The starting design was a 77-residue minibinder that laid two helices and their connecting loop against a YbaB/EbfC DNA-binding family protein from Micromonosporaceae.

Target sequence: MFDDEPADALGRIDRWEEAIRRRAEQAQALARRTEGLSATARSRDRLVEVTVGREGQIEDLRLAEGIRHQPAATTAREILATLRLAKADLVRQFDEATAATVGVDTETGRALMQSVRNRLGPVDDQQPADPSGGQ

Starting design: SEIIKRFERLVGIFLKKVSDGGPDGFIKDVIAKDFYDEIKEVFEFFVKIEEDEDDKEEAEELFKEFQEEFKIFKEKR

Predicted complex (target, then binder):
């Protein structure tokens, strides 16, 4: 009556261990593929070039001499737009790494890509409610 | 017991392959939580099926040790 429970339990635990080993290897592969990721984007007029590291931080900003012939506000807008392009490219690189390792159609892959998009993704069209200093 | 040895092996997989050789930075937390949740699920299964109260207490102590190692892992950069 009770004898199959221990043997069935050990079999279940062995399958758990095999799955965990496989997922650990996928995590290591993901680490290797995402180590040192970066993205570089340029504005259409090539006056602005932005490089971001794998967490979205600006690692390099190059401005061509031609920026001296336009309003500073124009250059500021181009920097921000170019940064968004670089981050979008970085998101694509993470998507490829995820697909090649943990898979994009897995619980882990979906959670990972949601986290990536939250950190790096483009600004939403919606404007969040302002928590504002009225308090 | 044989169940405890298997649980120790699962914790070892995390420490060696995920903690030491896995992702870091912001993706580390997503991956680490995924493994923590699964190992916790295995622990709860062990405690549910184990009939020996001393072995249950040993499993609980091992899980507490894993939780401390996980906290240390989360604090590393």
């Amino acid at each position: 009556m009770f004898d199959d429970e221990p043997a069935d339990a050990l079999g279940r635990i062995d399958r758990w261990e095999e799955a965990i080993r496989r997922r650990a290897e996928q995590a290591q592969a993901l680490a290797r593929r995402t180590e040192g990721l970066s993205a570089t984007a340029r504005s259409r007029d090539r006056l602005v070039e932005v490089t971001v590291g794998r967490e979205g931080q600006i690692e390099d900003l190059r401005l061509a001499e031609g920026i001296r012939h336009q309003p500073a506000a124009t250059t500021a807008r181009e920097i921000l737009a170019t940064l968004r392009l670089a981050k979008a490219d970085l998101v694509r690189q993470f998507d490829e790494a995820t697909a090649a390792t943990v898979g994009v159609d897995t619980e882990t892959g979906r959670a990972l890509m949601q986290s990536v998009r939250n950190r790096l993704g483009p600004v939403d069209d919606q404007q969040p409610a302002d928590p504002s200093g009225g308090q | 017991s044989e169940i405890i040895k298997r649980f120790e092996r699962l914790v070892g997989i995390f420490l060696k392959k995920v903690s030491d050789g896995g992702p870091d930075g912001f993706i580390k937390d997503v991956i680490a939580k995924d493994f923590y949740d699964e190992i916790k699920e295995v622990f709860e299964f062990f405690v549910k099926i184990e009939e020996d109260e001393d072995d249950k207490e040993e499993a609980e102590e091992l899980f507490k040790e894993f939780q401390e190692e996980f906290k240390i892992f989360k604090e590393k950069r």

All structures and outcomes described here were computed, and none was measured in an experiment.

The binder's first helix followed a long target helix, with Arg6, Arg9 and Lys17 forming salt bridges to target Asp14, Glu17 and Glu25. Its second helix covered target Ile13, Trp16, Ile20 and Arg23. Around the loop, binder Pro23 rested on target Ala27, Leu30 and Ala31, while binder Phe26 and Ile27 reached a hydrophobic patch that included target Phe94, Leu112 and Val116.

## Step 1: D24Q, D34S

The mutations D24Q and D34S together ranked better than the start. Binder Asp24 had formed a salt bridge and a backbone hydrogen bond with target Arg54, which Gln24 only grazed. Binder Ser34 replaced the aspartate's salt bridge to target Arg23 with a hydrogen bond and still bonded to target Thr108. Both ion pairs thus seemed dispensable, though neither mutation could be credited alone. This variant became the parent sequence.

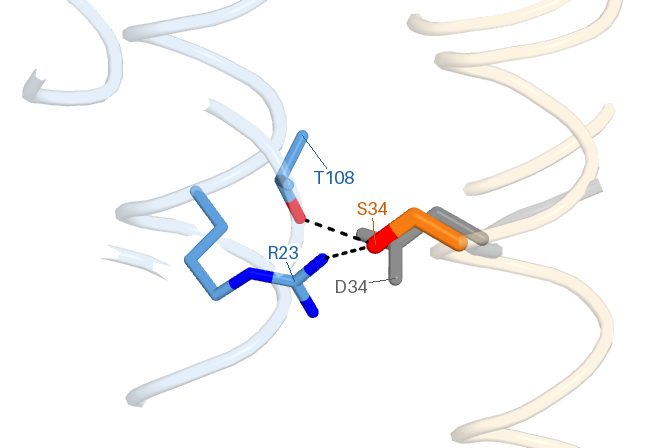
D34S beside target Arg23 and Thr108, with the old side chain gray, the new one orange and target residues blue. Only one of the repeated predictions is pictured each time, with dashes for its possible hydrogen bonds; the discussion ignores those that don't recur across predictions.

## Step 2: F26P, I27Q, E38N

With F26P, I27Q and E38N, computed binding went down sharply. Binder Pro26 gained a backbone hydrogen bond to target Ser115 but lost the phenylalanine's contacts with target Glu55, Phe94 and Val116. Binder Gln27 kept the isoleucine's packing and added hydrogen bonds to target Thr34 and Arg54. Binder Asn38, shorter than glutamate and neutral, lost target Trp16 and the salt bridge to target Arg23. Poorer coverage of both target aromatic rings may have contributed. The parent sequence was kept.

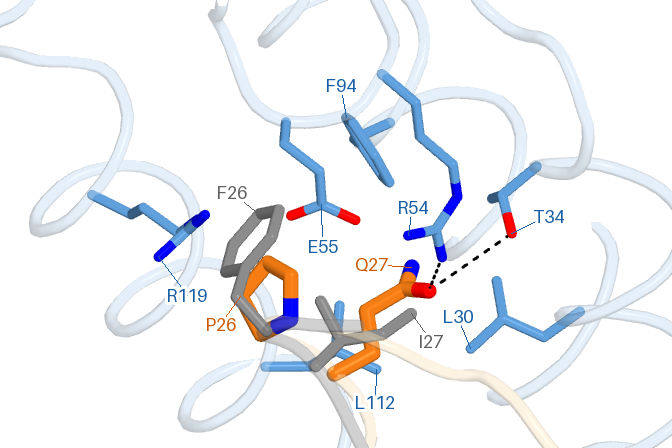
I27Q and F26P among target Leu30, Thr34, Arg54, Glu55, Phe94, Leu112 and Arg119.

## Step 3: I13W, I27D

Pairing I13W with I27D ranked far lower, and both were dropped. Binder Trp13 extended its packing from target Arg21 to Ile20 and Ala24. Binder Asp27 formed a salt bridge with target Arg54 but gave up target Leu30 and Phe94. A carboxylate is costly to strip of water, so it plausibly suited this hydrophobic patch poorly.

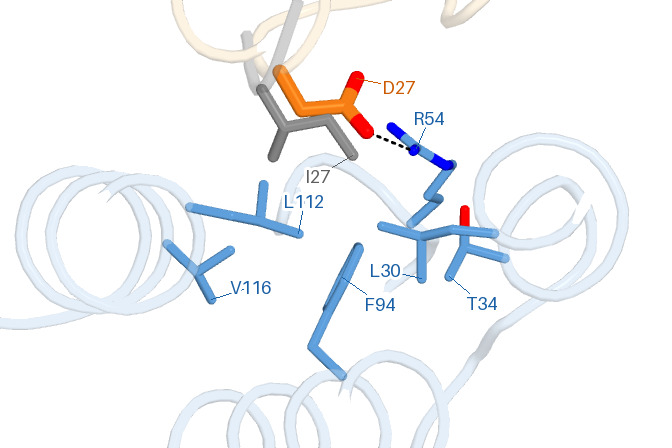
I27D with target Leu30, Thr34, Arg54, Phe94, Leu112 and Val116.

## Step 4: F26P, I27Q, V42F

The combination of F26P, I27Q and V42F outperformed the parent sequence in silico. Binder Pro26 retained the phenylalanine's packing against target Phe94, Val116 and Arg119, and its backbone bonded to target Ser115, while binder Gly25 took over the backbone bond to target Glu55. Binder Gln27 exchanged target Leu30 for Val116 and hydrogen-bonded to target Thr98. Binder Phe42 spanned target Ile13 and Trp16, where valine had reached only the tryptophan.

Step 2 had shared two of these mutations, so the difference lay in adding Phe42, keeping Glu38, or both, on the binder's second helix. This variant became the parent sequence.

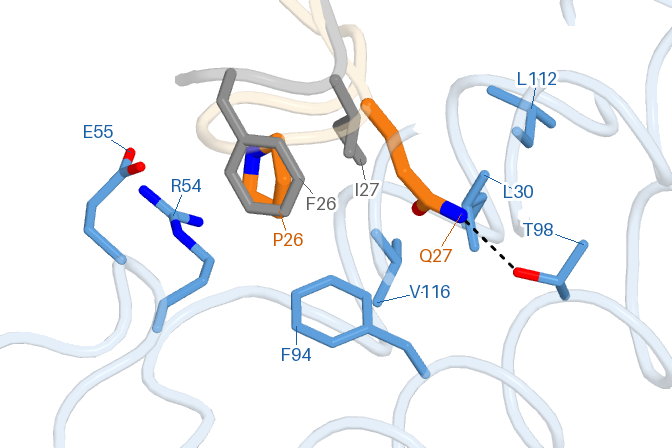
F26P and I27Q among target Leu30, Arg54, Glu55, Phe94, Thr98, Leu112 and Val116.

## Step 5: R9M, I31F, E38D

R9M, I31F and E38D together ranked worse. Binder Met9 lost the arginine's salt bridge to target Glu17 and lay against target Arg21. Binder Phe31 added target Gln26, Leu30, Val102 and Thr108 to the isoleucine's partners. Binder Asp38 kept the salt bridge to target Arg23 but, one carbon shorter than glutamate, missed target Trp16. The wider packing apparently did not offset the losses, and the parent sequence stayed.

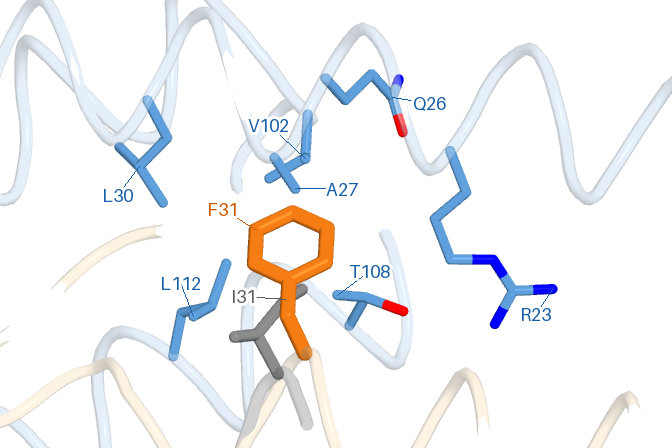
I31F with target Arg23, Gln26, Ala27, Leu30, Val102, Thr108 and Leu112.

## Step 6: I31F, I49D

After I31F and I49D, computed binding went down, so neither was kept. Binder Phe31 held target Ala27 and Leu112, as isoleucine had, and added target Leu30, while binder Pro23 lost target Ala31. Binder position 49 had no lasting target contact in either form. The ring may have nudged the loop, or aspartate may have destabilized the binder's helix.

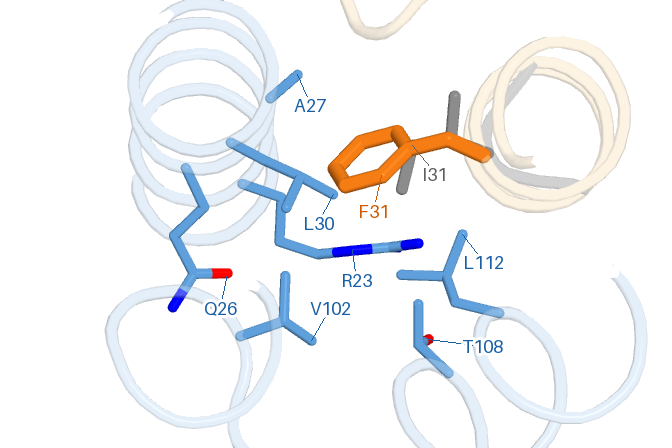
I31F facing target Arg23, Gln26, Ala27, Leu30, Val102, Thr108 and Leu112.

## Step 7: D20A, E38N

The variant carrying D20A and E38N underperformed in silico and was discarded. Binder position 20 made no consistent target contact before or after, which left binder Asn38 as the likelier cause. It still touched target Ile20, but the salt bridge to target Arg23 became a hydrogen bond, and the glutamate's packing and hydrogen bond with target Trp16 disappeared.

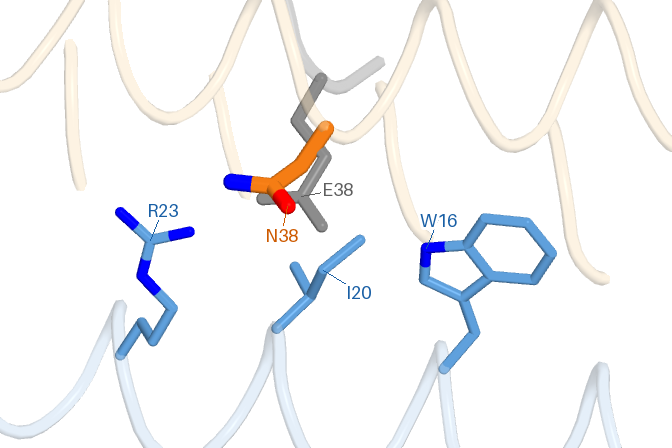
E38N beside target Trp16, Ile20 and Arg23.

## Step 8: G21M, I31F, E41A

Introducing G21M, I31F and E41A gave a design that ranked far worse. It could not be placed reliably on the target, so its new contacts were unknown. In the parent sequence, which was retained, binder Gly21 had skimmed target Gln28 and Ala31, binder Ile31 had met target Ala27 and Leu112, and binder Glu41 had leaned on target Trp16.

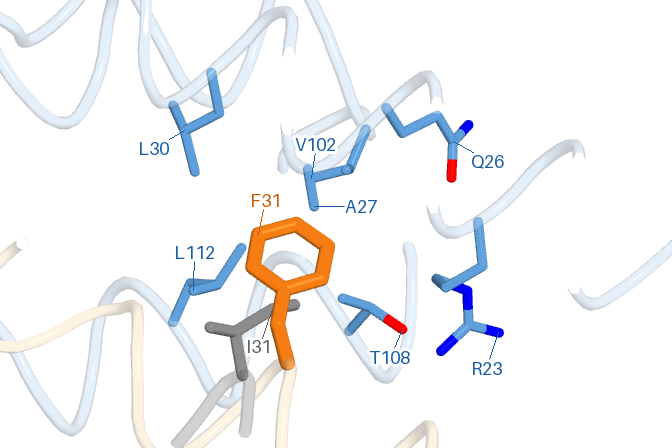
I31F and target Arg23, Gln26, Ala27, Leu30, Val102, Thr108 and Leu112.

## Step 9: R6K, G22R, P23M

With R6K, G22R and P23M, computed binding fell steeply. Binder Lys6 preserved the arginine's salt bridges to target Asp14 and Glu17, and binder Arg22, like the glycine, hardly met the target. Binder Met23 lost the proline's contact with target Leu30, and binder Gln27 lost target Phe94 and Thr98. Glycine and proline strongly influence backbone shape, so replacing them may have distorted the loop. None was carried forward.

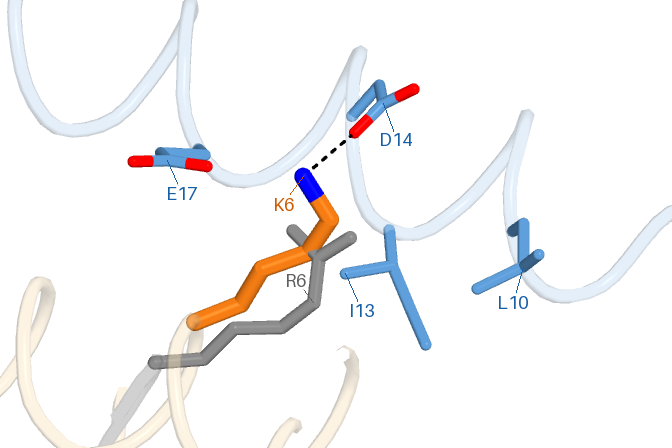
R6K beside target Leu10, Ile13, Asp14 and Glu17.

## Step 10: L10V, P23L, E38Q

The set L10V, P23L and E38Q ranked far below the parent sequence and was dropped. Binder Val10 kept target Ile20 and added Glu17, but binder Leu23 lost target Ala27 and Leu30. Binder Gln38, with glutamate's length but no charge, lost target Trp16 and Arg23. The loop and second helix probably both suffered.

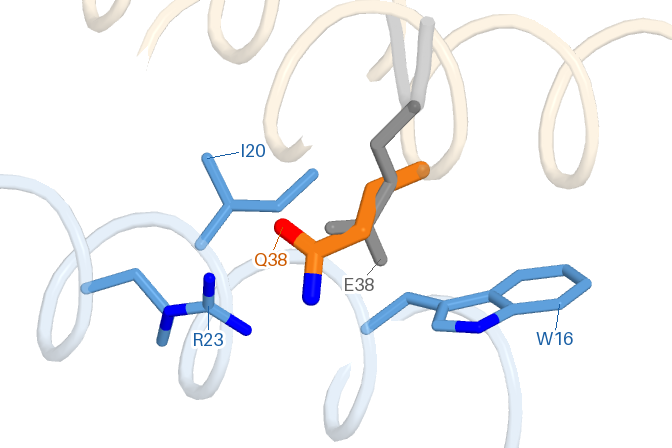
E38Q with target Trp16, Ile20 and Arg23.

## Step 11: R9N, P23R, Q24E

R9N, P23R and Q24E underperformed heavily in silico, leaving the parent sequence in place. No trustworthy arrangement of the complex emerged to explain why. Previously, binder Arg9 had paired with target Glu17, binder Gln24 had brushed target Arg54, and binder Pro23 had occupied a nonpolar surface that would be expected to suit arginine poorly.

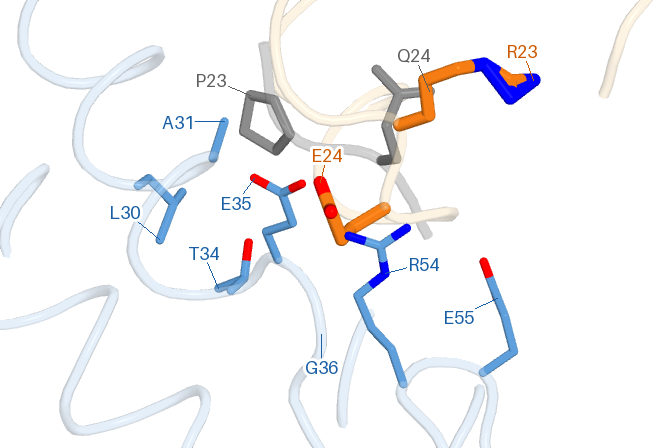
P23R and Q24E laid onto the earlier design's pose, with target Leu30, Ala31, Thr34, Glu35, Gly36, Arg54 and Glu55.

## Step 12: R6K, D37K

The double mutation R6K and D37K ranked far worse and was not adopted. Binder Lys6 kept the arginine's partners, and binder position 37 had no stable target contact either way, so the local contacts did not explain the result. Farther off, binder Lys17, Gly25 and Pro26 lost target Glu25, Glu55 and Phe94, respectively, suggesting a shift in how the binder sat.

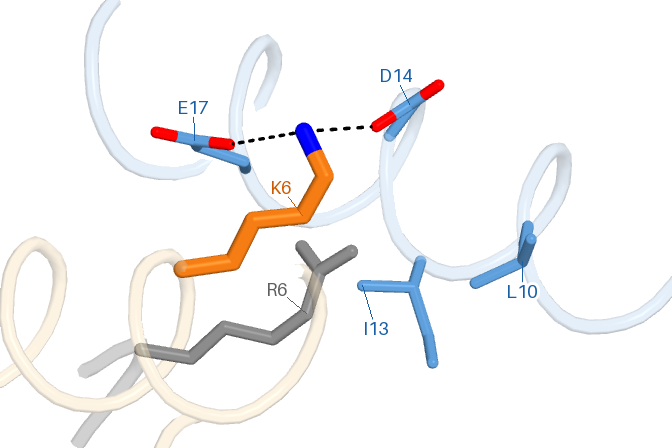
R6K facing target Leu10, Ile13, Asp14 and Glu17.

## Step 13: L10F, K17Q, F35D

Under L10F, K17Q and F35D, computed binding went down by a large margin, and the parent sequence stood. The modelled placement was too uncertain to interpret. Binder Leu10 and Phe35 had both covered target Ile20, with Phe35 also against target Arg23 and Ala24, while binder Lys17 had paired with target Glu25. Exchanging a central aromatic ring for a small charged group was one plausible cause.

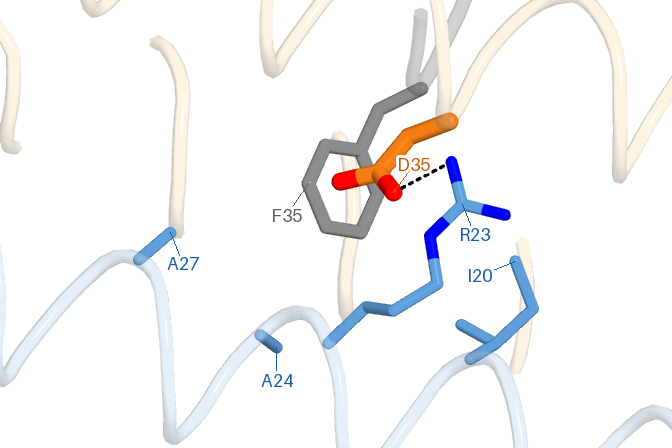
F35D with target Ile20, Arg23, Ala24 and Ala27.

## Step 14: L10I, G25P

L10I with G25P ranked much lower and was set aside. Binder Ile10 kept target Ile20 and added Glu17. Binder Pro25 made a backbone hydrogen bond to target Arg54 in place of the glycine's bond to target Glu55, and binder Pro23 came away from target Leu30 and Ala31. Proline cannot adopt many of glycine's backbone angles and probably reshaped the loop.

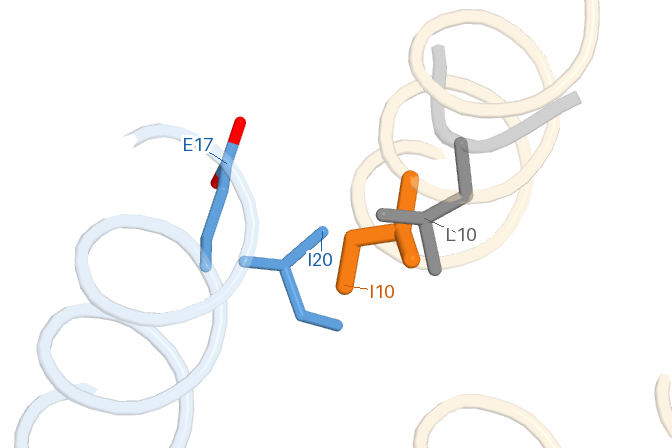
L10I beside target Glu17 and Ile20.

## Step 15: P23H, F42I

The pair P23H and F42I greatly underperformed in silico. Binder His23 lost the proline's contact with target Leu30, and binder Ile42 stayed on target Trp16 but traded target Ile13 for Ile20. Binder Gly25 and Pro26 also released target Glu55 and Phe94. Either mutation could have loosened the fit, and neither was retained.

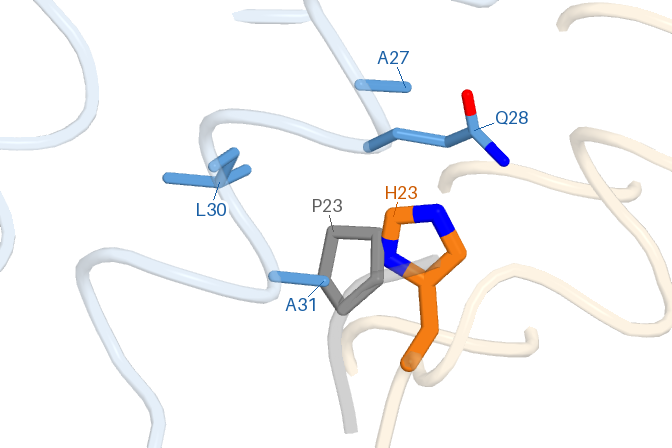
P23H with target Ala27, Gln28, Leu30 and Ala31.

## Step 16: G21H, E38D, E41G

G21H, E38D and E41G together ranked far worse, so the parent sequence remained. Binder His21 packed against target Gln28, which glycine had only skimmed. Binder Asp38 still paired with target Arg23, but both it and binder Gly41 lost target Trp16. Uncovering that ring likely mattered, and glycine may also have weakened the helix.

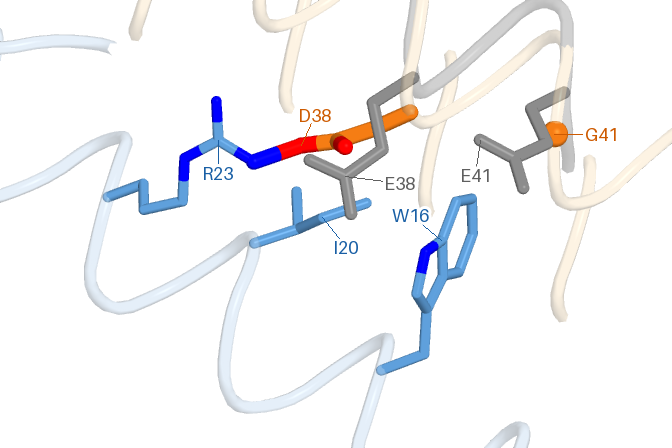
E38D and E41G beside target Trp16, Ile20 and Arg23.

## Step 17: R9Q, K17G, E41D

With R9Q, K17G and E41D, computed binding dropped sharply and the variant was discarded. Binder Gln9 and Gly17 gave up the salt bridges to target Glu17 and Glu25. The glycine also lost the lysine's packing, leaving only a backbone hydrogen bond to target Gln28. Binder Asp41 fell short of target Trp16. Losses on both helices may have added up.

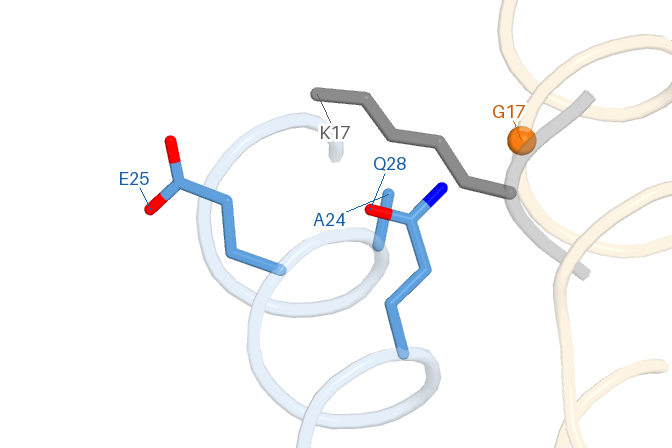
K17G with target Ala24, Glu25 and Gln28.

## Step 18: R6K, K17A

Combining R6K and K17A ranked far lower, and both were dropped. Binder Lys6 kept the salt bridge to target Asp14 but lost the one to target Glu17. Binder Ala17 touched only target Ala24, without the lysine's reach to target Glu25 and Gln28. Binder Pro23, Gly25 and Pro26 also lost target Leu30, Glu55 and Phe94, so the effect seemed to extend into the loop.

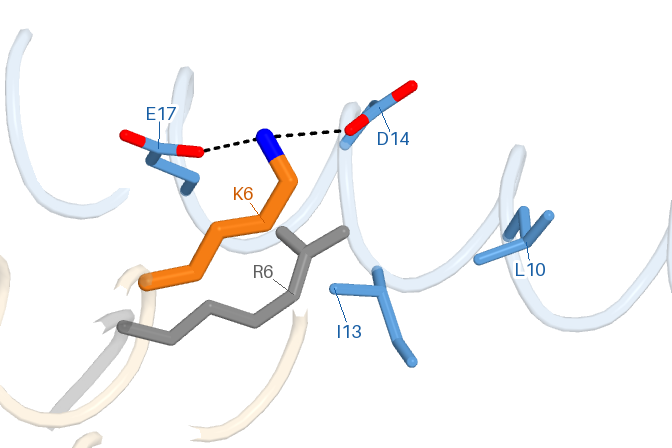
R6K among target Leu10, Ile13, Asp14 and Glu17.

## Step 19: L10M, S34W, F35L

L10M, S34W and F35L ranked about level with the parent sequence, which was kept. Binder Met10 added target Trp16 and Glu17. Where serine had made little contact, binder Trp34 packed against target Arg23, Gln26, Val102 and Thr108. Binder Leu35 held target Arg23 and Ala24 but lost Ile20. Gains and losses may have cancelled. The salt bridge from binder Lys17 to target Glu25 vanished here too, making its loss alone a weak explanation for earlier declines.

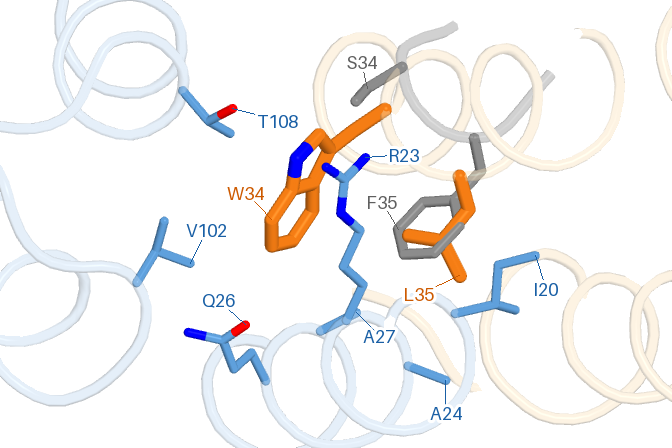
S34W and F35L with target Ile20, Arg23, Ala24, Gln26, Ala27, Val102 and Thr108.

## What the predictions favored

The best design overall came from step 4. It carried D24Q, F26P, I27Q, D34S and V42F, ranked far better than the start, and had a confidently predicted interface.

Final design: SEIIKRFERLVGIFLKKVSDGGPQGPQKDVIAKSFYDEIKEFFEFFVKIEEDEDDKEEAEELFKEFQEEFKIFKEKR

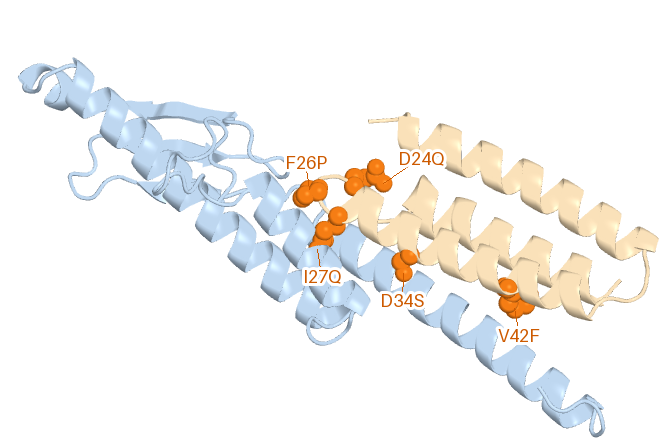
The whole final complex, with the target pale blue, the binder pale orange and side chains that differ from the start as orange spheres.

Because mutations always came in groups, the preferences at single positions remained inferences. The predictions favored a binder that enclosed target Ile13, Trp16 and Ile20 with hydrophobic side chains, here binder Leu10, Phe35, Phe42, Phe45 and Phe46, flanked by glutamates at binder positions 38 and 41. Binder Glu38 had the length and charge to engage both target Trp16 and Arg23, and every variant that replaced either glutamate ranked lower.

Around the loop, the predictions favored compact binder Pro23 on target Ala27, Leu30 and Ala31, and flexible binder Gly25 beside target Glu55. Binder Pro26 and neutral Gln27 covered the patch around target Phe94, though this pair ranked well only alongside binder Glu38 and Phe42. On the first helix, the favored side chains were long and positive, with binder Arg6, Arg9 and Lys17 facing the target's acidic residues.

The predictions disfavored variants that replaced binder Pro23 or the nearby glycines, put aspartate at binder position 27 or 35, enlarged binder Ile31 to phenylalanine, or even exchanged binder Arg6 for lysine. Added contacts alone did not ensure a higher rank, and the best-ranked design kept target Trp16 covered and the binder's loop seated at the same time.